Side-chain swaps in a minibinder against an importin N-terminal domain-containing protein

The target, an importin N-terminal domain-containing protein from Bilateria, or possibly one domain of it: MAQSTAGPLPTIQAGLREALLETLSGILSPGHEVRAAAEEQLKVLEVTEEFGVHLAELTVDPQGALAIRQLASVVLKQYVENHWCAQSEKFRLPETTERAKAAIRLLLPRGLRESISKVRSSVAYAVSAIAHWDWPEAWPQLFNLLMEMLVSGEVSAVHGAMRVLTGMYCITYKYIV

The starting binder, 76 residues with three helices: DDIEEIFRQLDRIFEEVFEEYIEAAKKNNGKGPKEVLKDMKEKLEKVVKQLENSPDPDSPKSKKLIKFLKQMVKQL

The two are predicted to dock like this:
């Protein structure tokens, strides 16, 4: 059901982003039943065009709770595995639209300079998963971004770039097999 | 076998380069960060040559890895 109680109440309805945040919070709950319900709700939200975009937004939001940001990045990586490219063995409909892909490629690198190492590593992991499919043809600017980070003199940026590069060759090896 | 050794070599290169970069950024080891990246470039060029001279340089694994490493070398 798209509505919760007495049918549509548009003036008080949570948006998709807010629903996703609540769902991710439920997945982190200590209650087994709450977690199970949240995991089912995540499957419902997964089919919307904006799902991956909102995961990226939550991941790179510096005002967000750390656990939520890390979980969002993990779910985003899984989403990429399942919906990004029809050539994937794990592929499931619906395919991520080009509009959503472009938005995610624009948003997600913002987290590669993150001062919190765990968030930075989680973002790098998701970036590597996307790069497996999109680099270099659909994401030619990625290496220029990484090189700028490497020569920046900023340790967090160097670390983020190195994590992406490490992930990229690891994924390349696994994919060929 | 040979490709597995290449991946272990790459893992070592990336770990060592990052550690050297941290020390260079602290100005603790007598190198600048750009010199560390130049050293990385040279190490990766060597790995590319190893792959090109390997028993099966045209395998899908070797071709994809060579392409990846050459793009890194070009940008470094």
């Amino acid at each position: 059901m798209a509505q919760s109680t007495a049918g549509p109440l548009p003036t008080i309805q949570a948006g998709l982003r807010e629903a996703l945040l609540e769902t991710l919070s439920g997945i982190l709950s200590p209650g087994h039943e709450v977690r199970a319900a949240a995991e089912e709700q995540l499957k419902v939200l997964e089919v919307t065009e904006e799902f991956g975009v909102h995961l990226a937004e939550l991941t790179v939001d510096p005002q967000g709770a750390l656990a939520i940001r890390q979980l969002a990045s993990v779910v985003l990586k899984q989403y990429v595995e399942n919906h990004w490219c029809a050539q994937s063995e794990k592929f499931r409909l619906p395919e991520t639209t080009e509009r959503a892909k472009a938005a995610i490629r624009l948003l997600l690198p913002r987290g590669l300079r993150e001062s919190i190492s765990k968030v930075r590593s989680s973002v790098a992991y998701a970036v590597s998963a996307i790069a497996h499919w999109d680099w270099p043809e659909a994401w030619p600017q990625l290496f220029n971004l990484l090189m700028e980070m490497l020569v920046s003199g900023e340790v967090s940026a160097v670390h983020g770039a190195m994590r992406v590069l490490t992930g990229m060759y690891c994924i390349t090896y696994k994919y060929i097999v | 076998d040979d490709i597995e050794e290449i991946f272990r070599q790459l893992d070592r290169i990336f770990e060592e380069v990052f550690e050297e970069y941290i020390e260079a950024a602290k100005k603790n080891n007598g190198k600048g960060p750009k010199e560390v990246l130049k050293d990385m470039k040279e190490k990766l060029e060597k790995v590319v040559k190893q792959l090109e001279n390997s028993p099966d340089p045209d395998s899908p694994k070797s071709k994809k890895l060579i392409k990846f490493l050459k793009q890194m070398v070009k940008q470094l």

The site is a mostly helical, largely hydrophobic surface, and every residue mentioned with a number above 76 is the target's. Binder helix 1 lays Phe7, Leu10, Phe14, Val17, Phe18 and Tyr21 along a strip running from target Tyr173 and Tyr169 past Leu165 and Met162 to Val158. Helix 3 covers target Trp135, Phe143 and Met147 and reaches Ile176, while helix 2 sets Leu37 against target Leu150. All structures here, and the effect of every swap, are computed rather than measured. Each variant is compared with the parent, meaning the best design up to that point.

With M72K introduced, the predicted affinity of the binder for the target falls sharply. In the parent, Met72 on helix 3 rests against target Phe143 and Leu165. The lysine variant cannot be placed reliably on the target, so its contacts are unknown, but burying a charge between those nonpolar side chains is the likely cost.

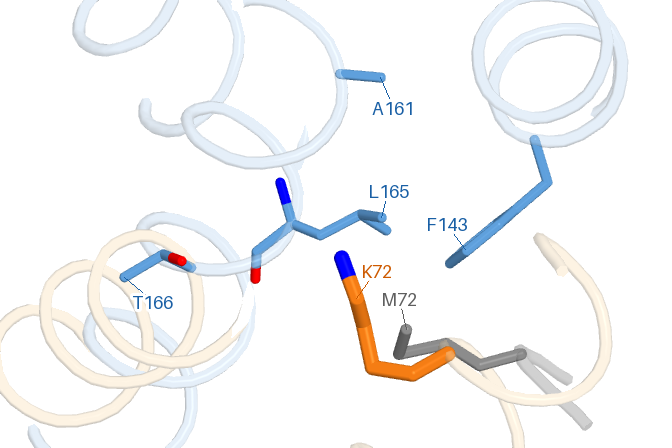
M72K laid onto the parent's pose near target Phe143, Ala161, Leu165 and Thr166, with the old side chain gray, the new one orange and target residues blue. Here and below, any dashes link polar atoms that lie close in one sampled model; the text follows the consensus of the predictions, so the two can differ.

Our model estimates that M72V leaves binding essentially unchanged. Valine keeps the contact with target Phe143 but no longer reaches Leu165. Taken with the lysine, this suggests that staying nonpolar matters more here than length. Neutral swaps are not kept, so Met72 stays.

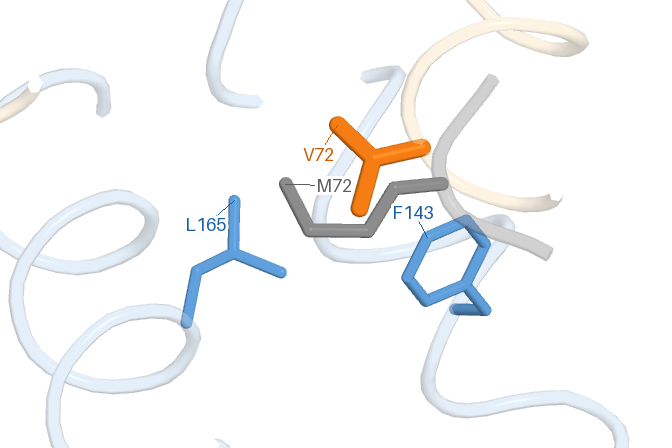
M72V with target Phe143 and Leu165.

With K64H, the binder appears in the prediction to bind about as tightly. Lys64 on helix 3 lies against target Thr172 and Ile176. Histidine keeps both and hydrogen-bonds to Thr172, while binder Lys61 gains a hydrogen bond to the backbone of target Tyr173. Perhaps these bonds merely replace ones to water.

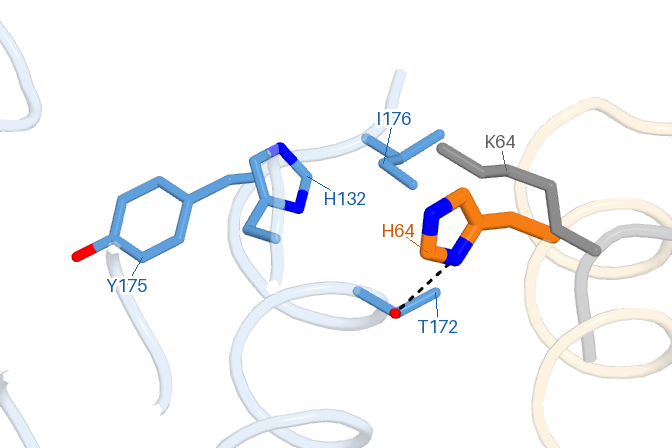
K64H with target His132, Thr172, Tyr175 and Ile176.

Q75E: a worse binder, by prediction. Gln75, late in helix 3, touches target Phe143 and Met147, and glutamate retains only Phe143. The binder also shifts, taking its Phe68 and Gln71 off Phe143. Since the two side chains are nearly the same shape, the negative charge beside a hydrophobic patch is probably responsible.

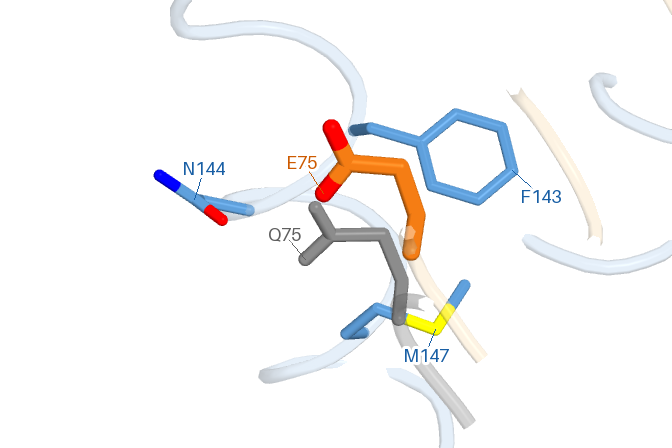
Q75E with target Phe143, Asn144 and Met147.

With L76Y introduced, the computed affinity drops steeply. Leu76, the binder's last residue, sits just beyond helix 3 against target Met147. The tyrosine variant has no dependable bound arrangement to inspect, though a larger, rigid ring with a hydroxyl may simply not fit there.

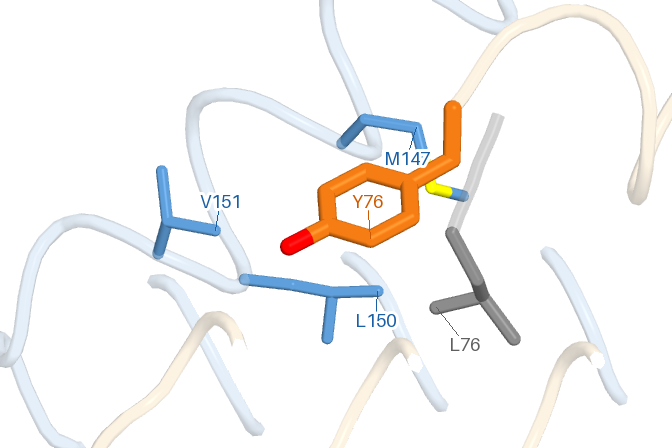
L76Y with target Met147, Leu150 and Val151.

Our model estimates that F7Y boosts binding, and this variant becomes the parent. On helix 1, the new ring lies against target Tyr169 and Tyr173 just as the old one does. Elsewhere, binder Glu4 picks up Tyr173 and Met72 loses Leu165. A hydroxyl may suit this partly polar pair of tyrosines, but the contacts do not clearly explain the gain.

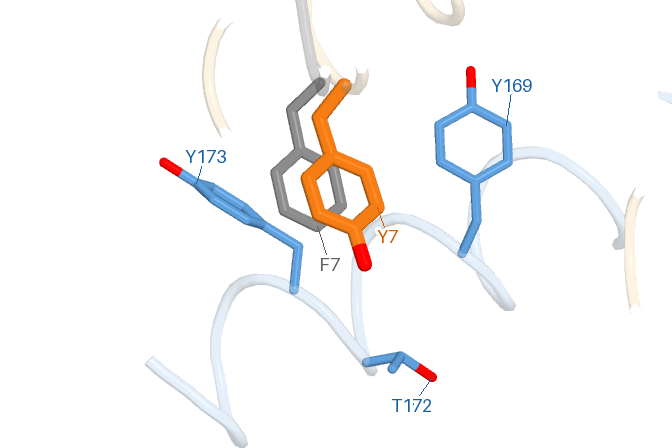
F7Y with target Tyr169, Thr172 and Tyr173.

With F14H, the binder is predicted to hold the target far less tightly. Phe14, midway along helix 1, sits on target Leu165 and Tyr169. Histidine keeps both and adds hydrogen bonds to Thr166 and Tyr169, but binder Asp11 loses its hydrogen bonding to Tyr169. The new bonds probably cannot repay that loss and the burial of a polar ring.

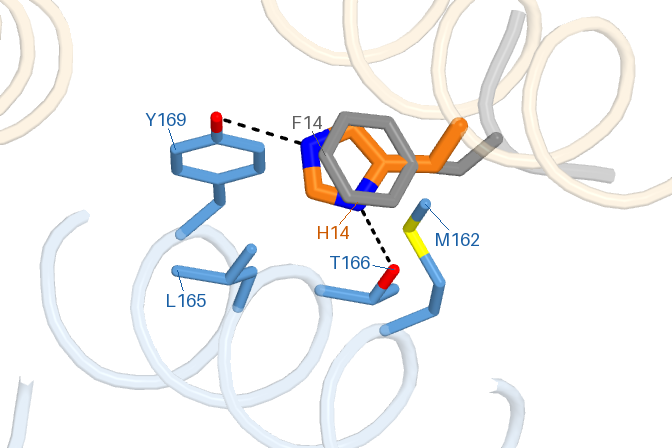
F14H with target Met162, Leu165, Thr166 and Tyr169.

Y21L: a better binder in the model, carried forward with F7Y as the new parent. Tyr21 on helix 1 touches target Val158, whereas leucine settles against Leu150 and Met162. Binder Ile22, Ala25 and Pro33 now reach target Val158, Gly153 and Val151 respectively, although Leu37 and Phe68 give up some packing. The smaller side chain seems to let this end of the binder close onto the target.

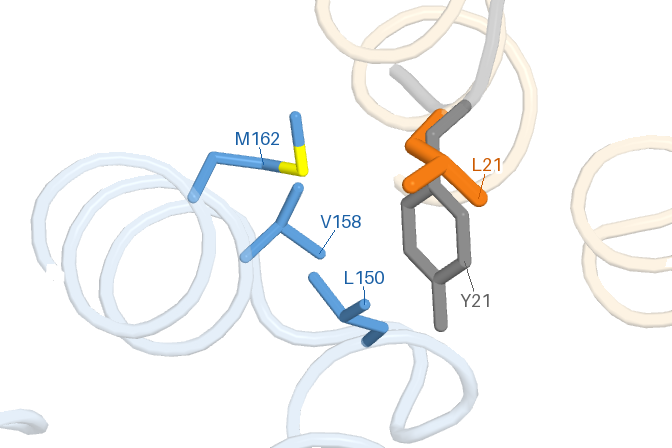
Y21L, with the old binder laid onto the new pose, beside target Leu150, Val158 and Met162.

With P60I introduced, the predicted affinity holds steady. Proline and isoleucine alike only graze target Ile176 from helix 3, so the added hydrophobic bulk presumably has little to bury itself against.

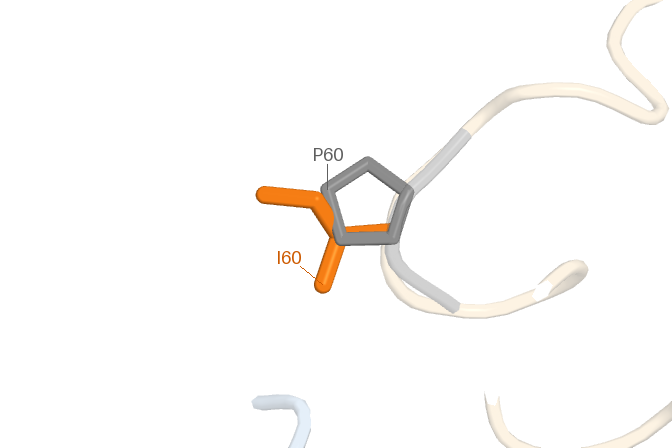
P60I, with no target residue near enough to be drawn.

Our model estimates that L37F makes no real difference to binding. Leu37 on helix 2 meets target Leu150, and phenylalanine extends that to Met147 and Val151. There is evidently room for a larger hydrophobe, but the broader contact brings no clear benefit, and leucine stays.

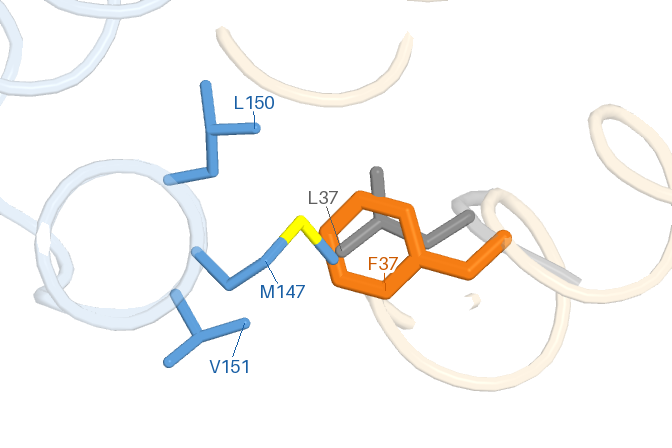
L37F with target Met147, Leu150 and Val151.

With Q71N, the modelled binder appears to bind just as tightly. Both amides lie against target Trp135 and Pro136 from helix 3, so the extra methylene of glutamine looks dispensable.

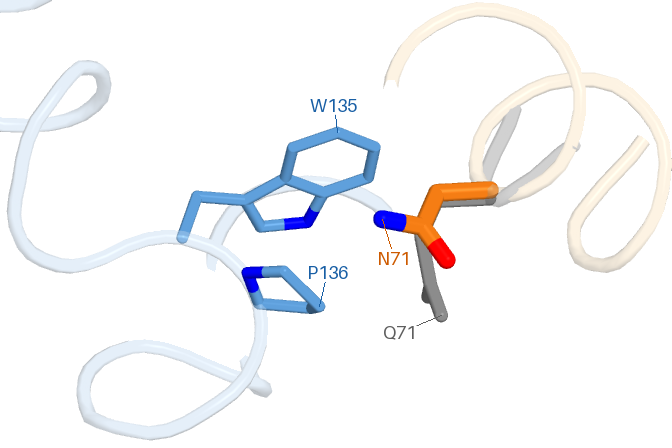
Q71N with target Trp135 and Pro136.

Q75N: no appreciable change in predicted binding. In this parent Gln75 touches target Trp135 and Phe143, and asparagine keeps only Phe143. Tolerance of a shorter neutral amide supports the idea that glutamate's trouble at this position is its charge.

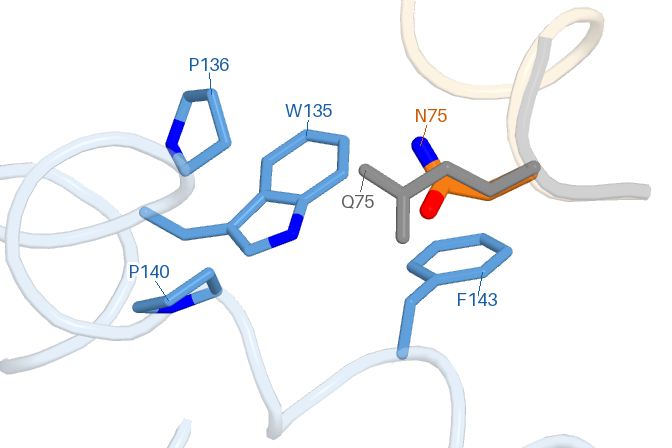
Q75N with target Trp135, Pro136, Pro140 and Phe143.

With F14L introduced, the computed affinity falls. Binder Phe14 now spans target Met162, Leu165 and Tyr169, and leucine loses Leu165. The penalty is milder than that of histidine in the earlier parent, suggesting that this position needs hydrophobicity first and the reach of a full phenyl ring second.

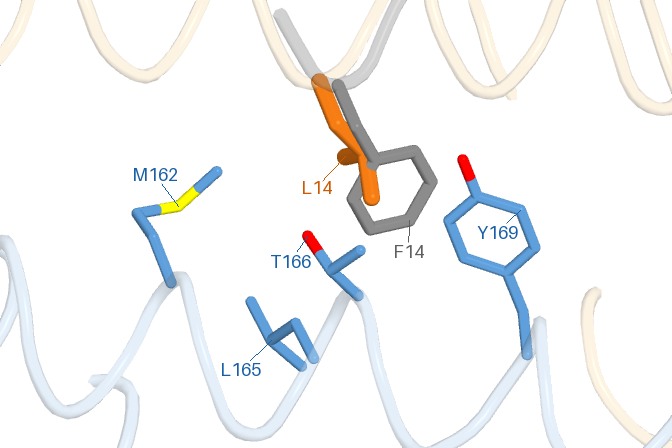
F14L with target Met162, Leu165, Thr166 and Tyr169.

Our model estimates that E4H leaves binding about where it is. Glu4, early in helix 1, only brushes target Tyr173, while histidine rests against it and forms a hydrogen bond. Binder Tyr7 also gains a hydrogen bond to target Thr172, and Lys64 loses Ile176. As with K64H, extra polar contacts at the rim seem to add little.

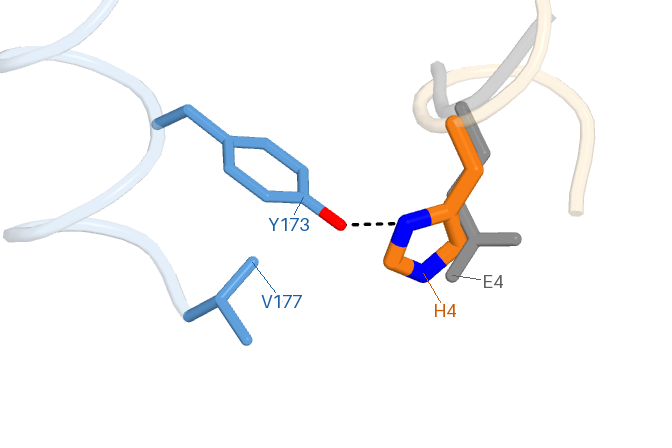
E4H with target Tyr173 and Val177.

With L37D, the binder is expected to bind much less tightly. Leucine's contact with target Leu150 disappears, and aspartate finds no lasting partner. The binder shifts, and its Phe14 comes off target Met162 and Leu165. Given that phenylalanine is tolerated, the likely problem is a short, charged group facing a nonpolar surface.

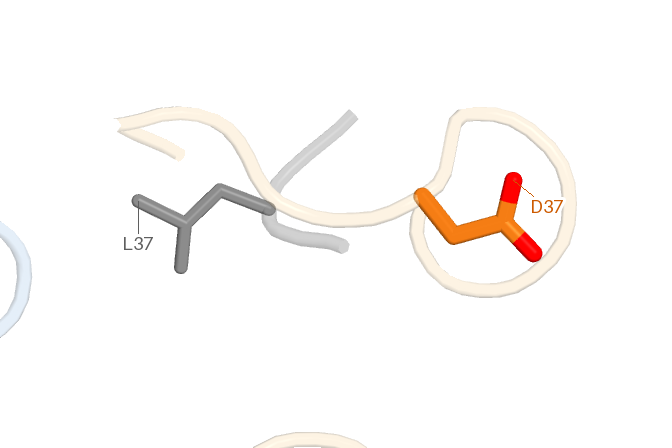
L37D, with the old binder laid onto the new pose and no target residue near enough to be drawn.

V17E: a far worse binder, by prediction. Val17 on helix 1 sits against target Met162, while glutamate makes no consistent contact. Binder Phe14 also loses Met162, and Phe18 trades target His159 for Leu165. The carboxylate probably unsettles the hydrophobic cluster around that methionine.

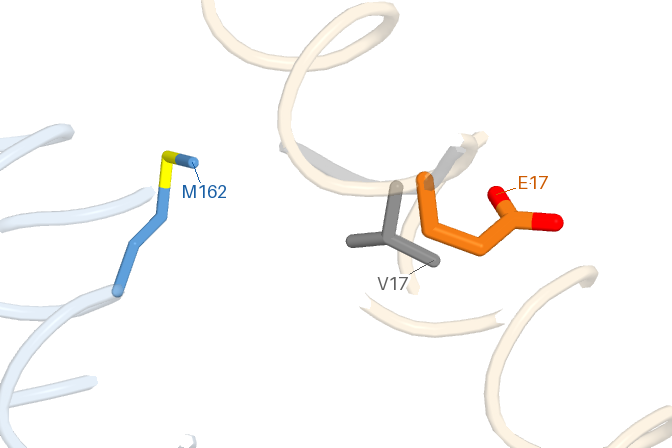
V17E with target Met162.

The best design is F7Y/Y21L, predicted to bind far better than the start and with a confidently modelled interface: DDIEEIYRQLDRIFEEVFEELIEAAKKNNGKGPKEVLKDMKEKLEKVVKQLENSPDPDSPKSKKLIKFLKQMVKQL

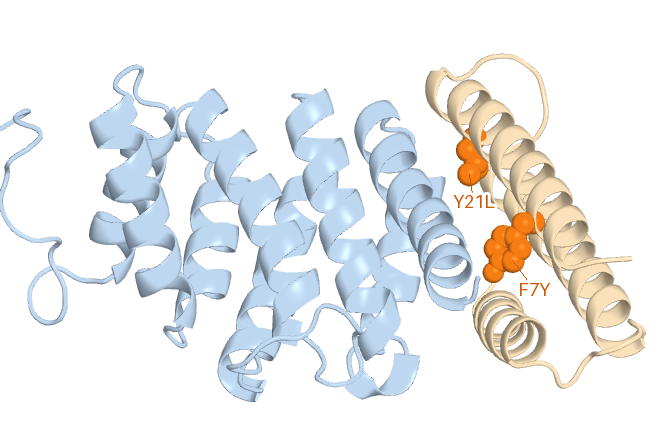
The whole final complex, with the target pale blue, the binder pale orange and the F7Y/Y21L side chains as orange spheres.

The predictions favor a continuous hydrophobic face on binder helix 1, covering target Leu150, Val158, Met162, Leu165 and Tyr169. Of the side chains tried, that means phenylalanine at 14, valine at 17 and a compact leucine at 21, with tyrosine at 7 against target Tyr169 and Tyr173. Binder Leu10, Phe18 and Phe68, and the hydrogen bonding from Asp11 to target Tyr169, also belong to the interface, though no swap tests them directly. On the other helices, the predictions favor nonpolar residues at 37 and 72, with some freedom in size, and a neutral amide at 75, followed by leucine rather than tyrosine at 76.

They disfavor the charges tried at binder positions 17, 37, 72 and 75, and a polar or smaller side chain at 14. Positions 4, 60, 64 and 71 tolerate the swaps tried, but added hydrogen bonds at the rim bring no predicted gain. What this target appears to want most is uncharged side chains that fit its hydrophobic surface closely.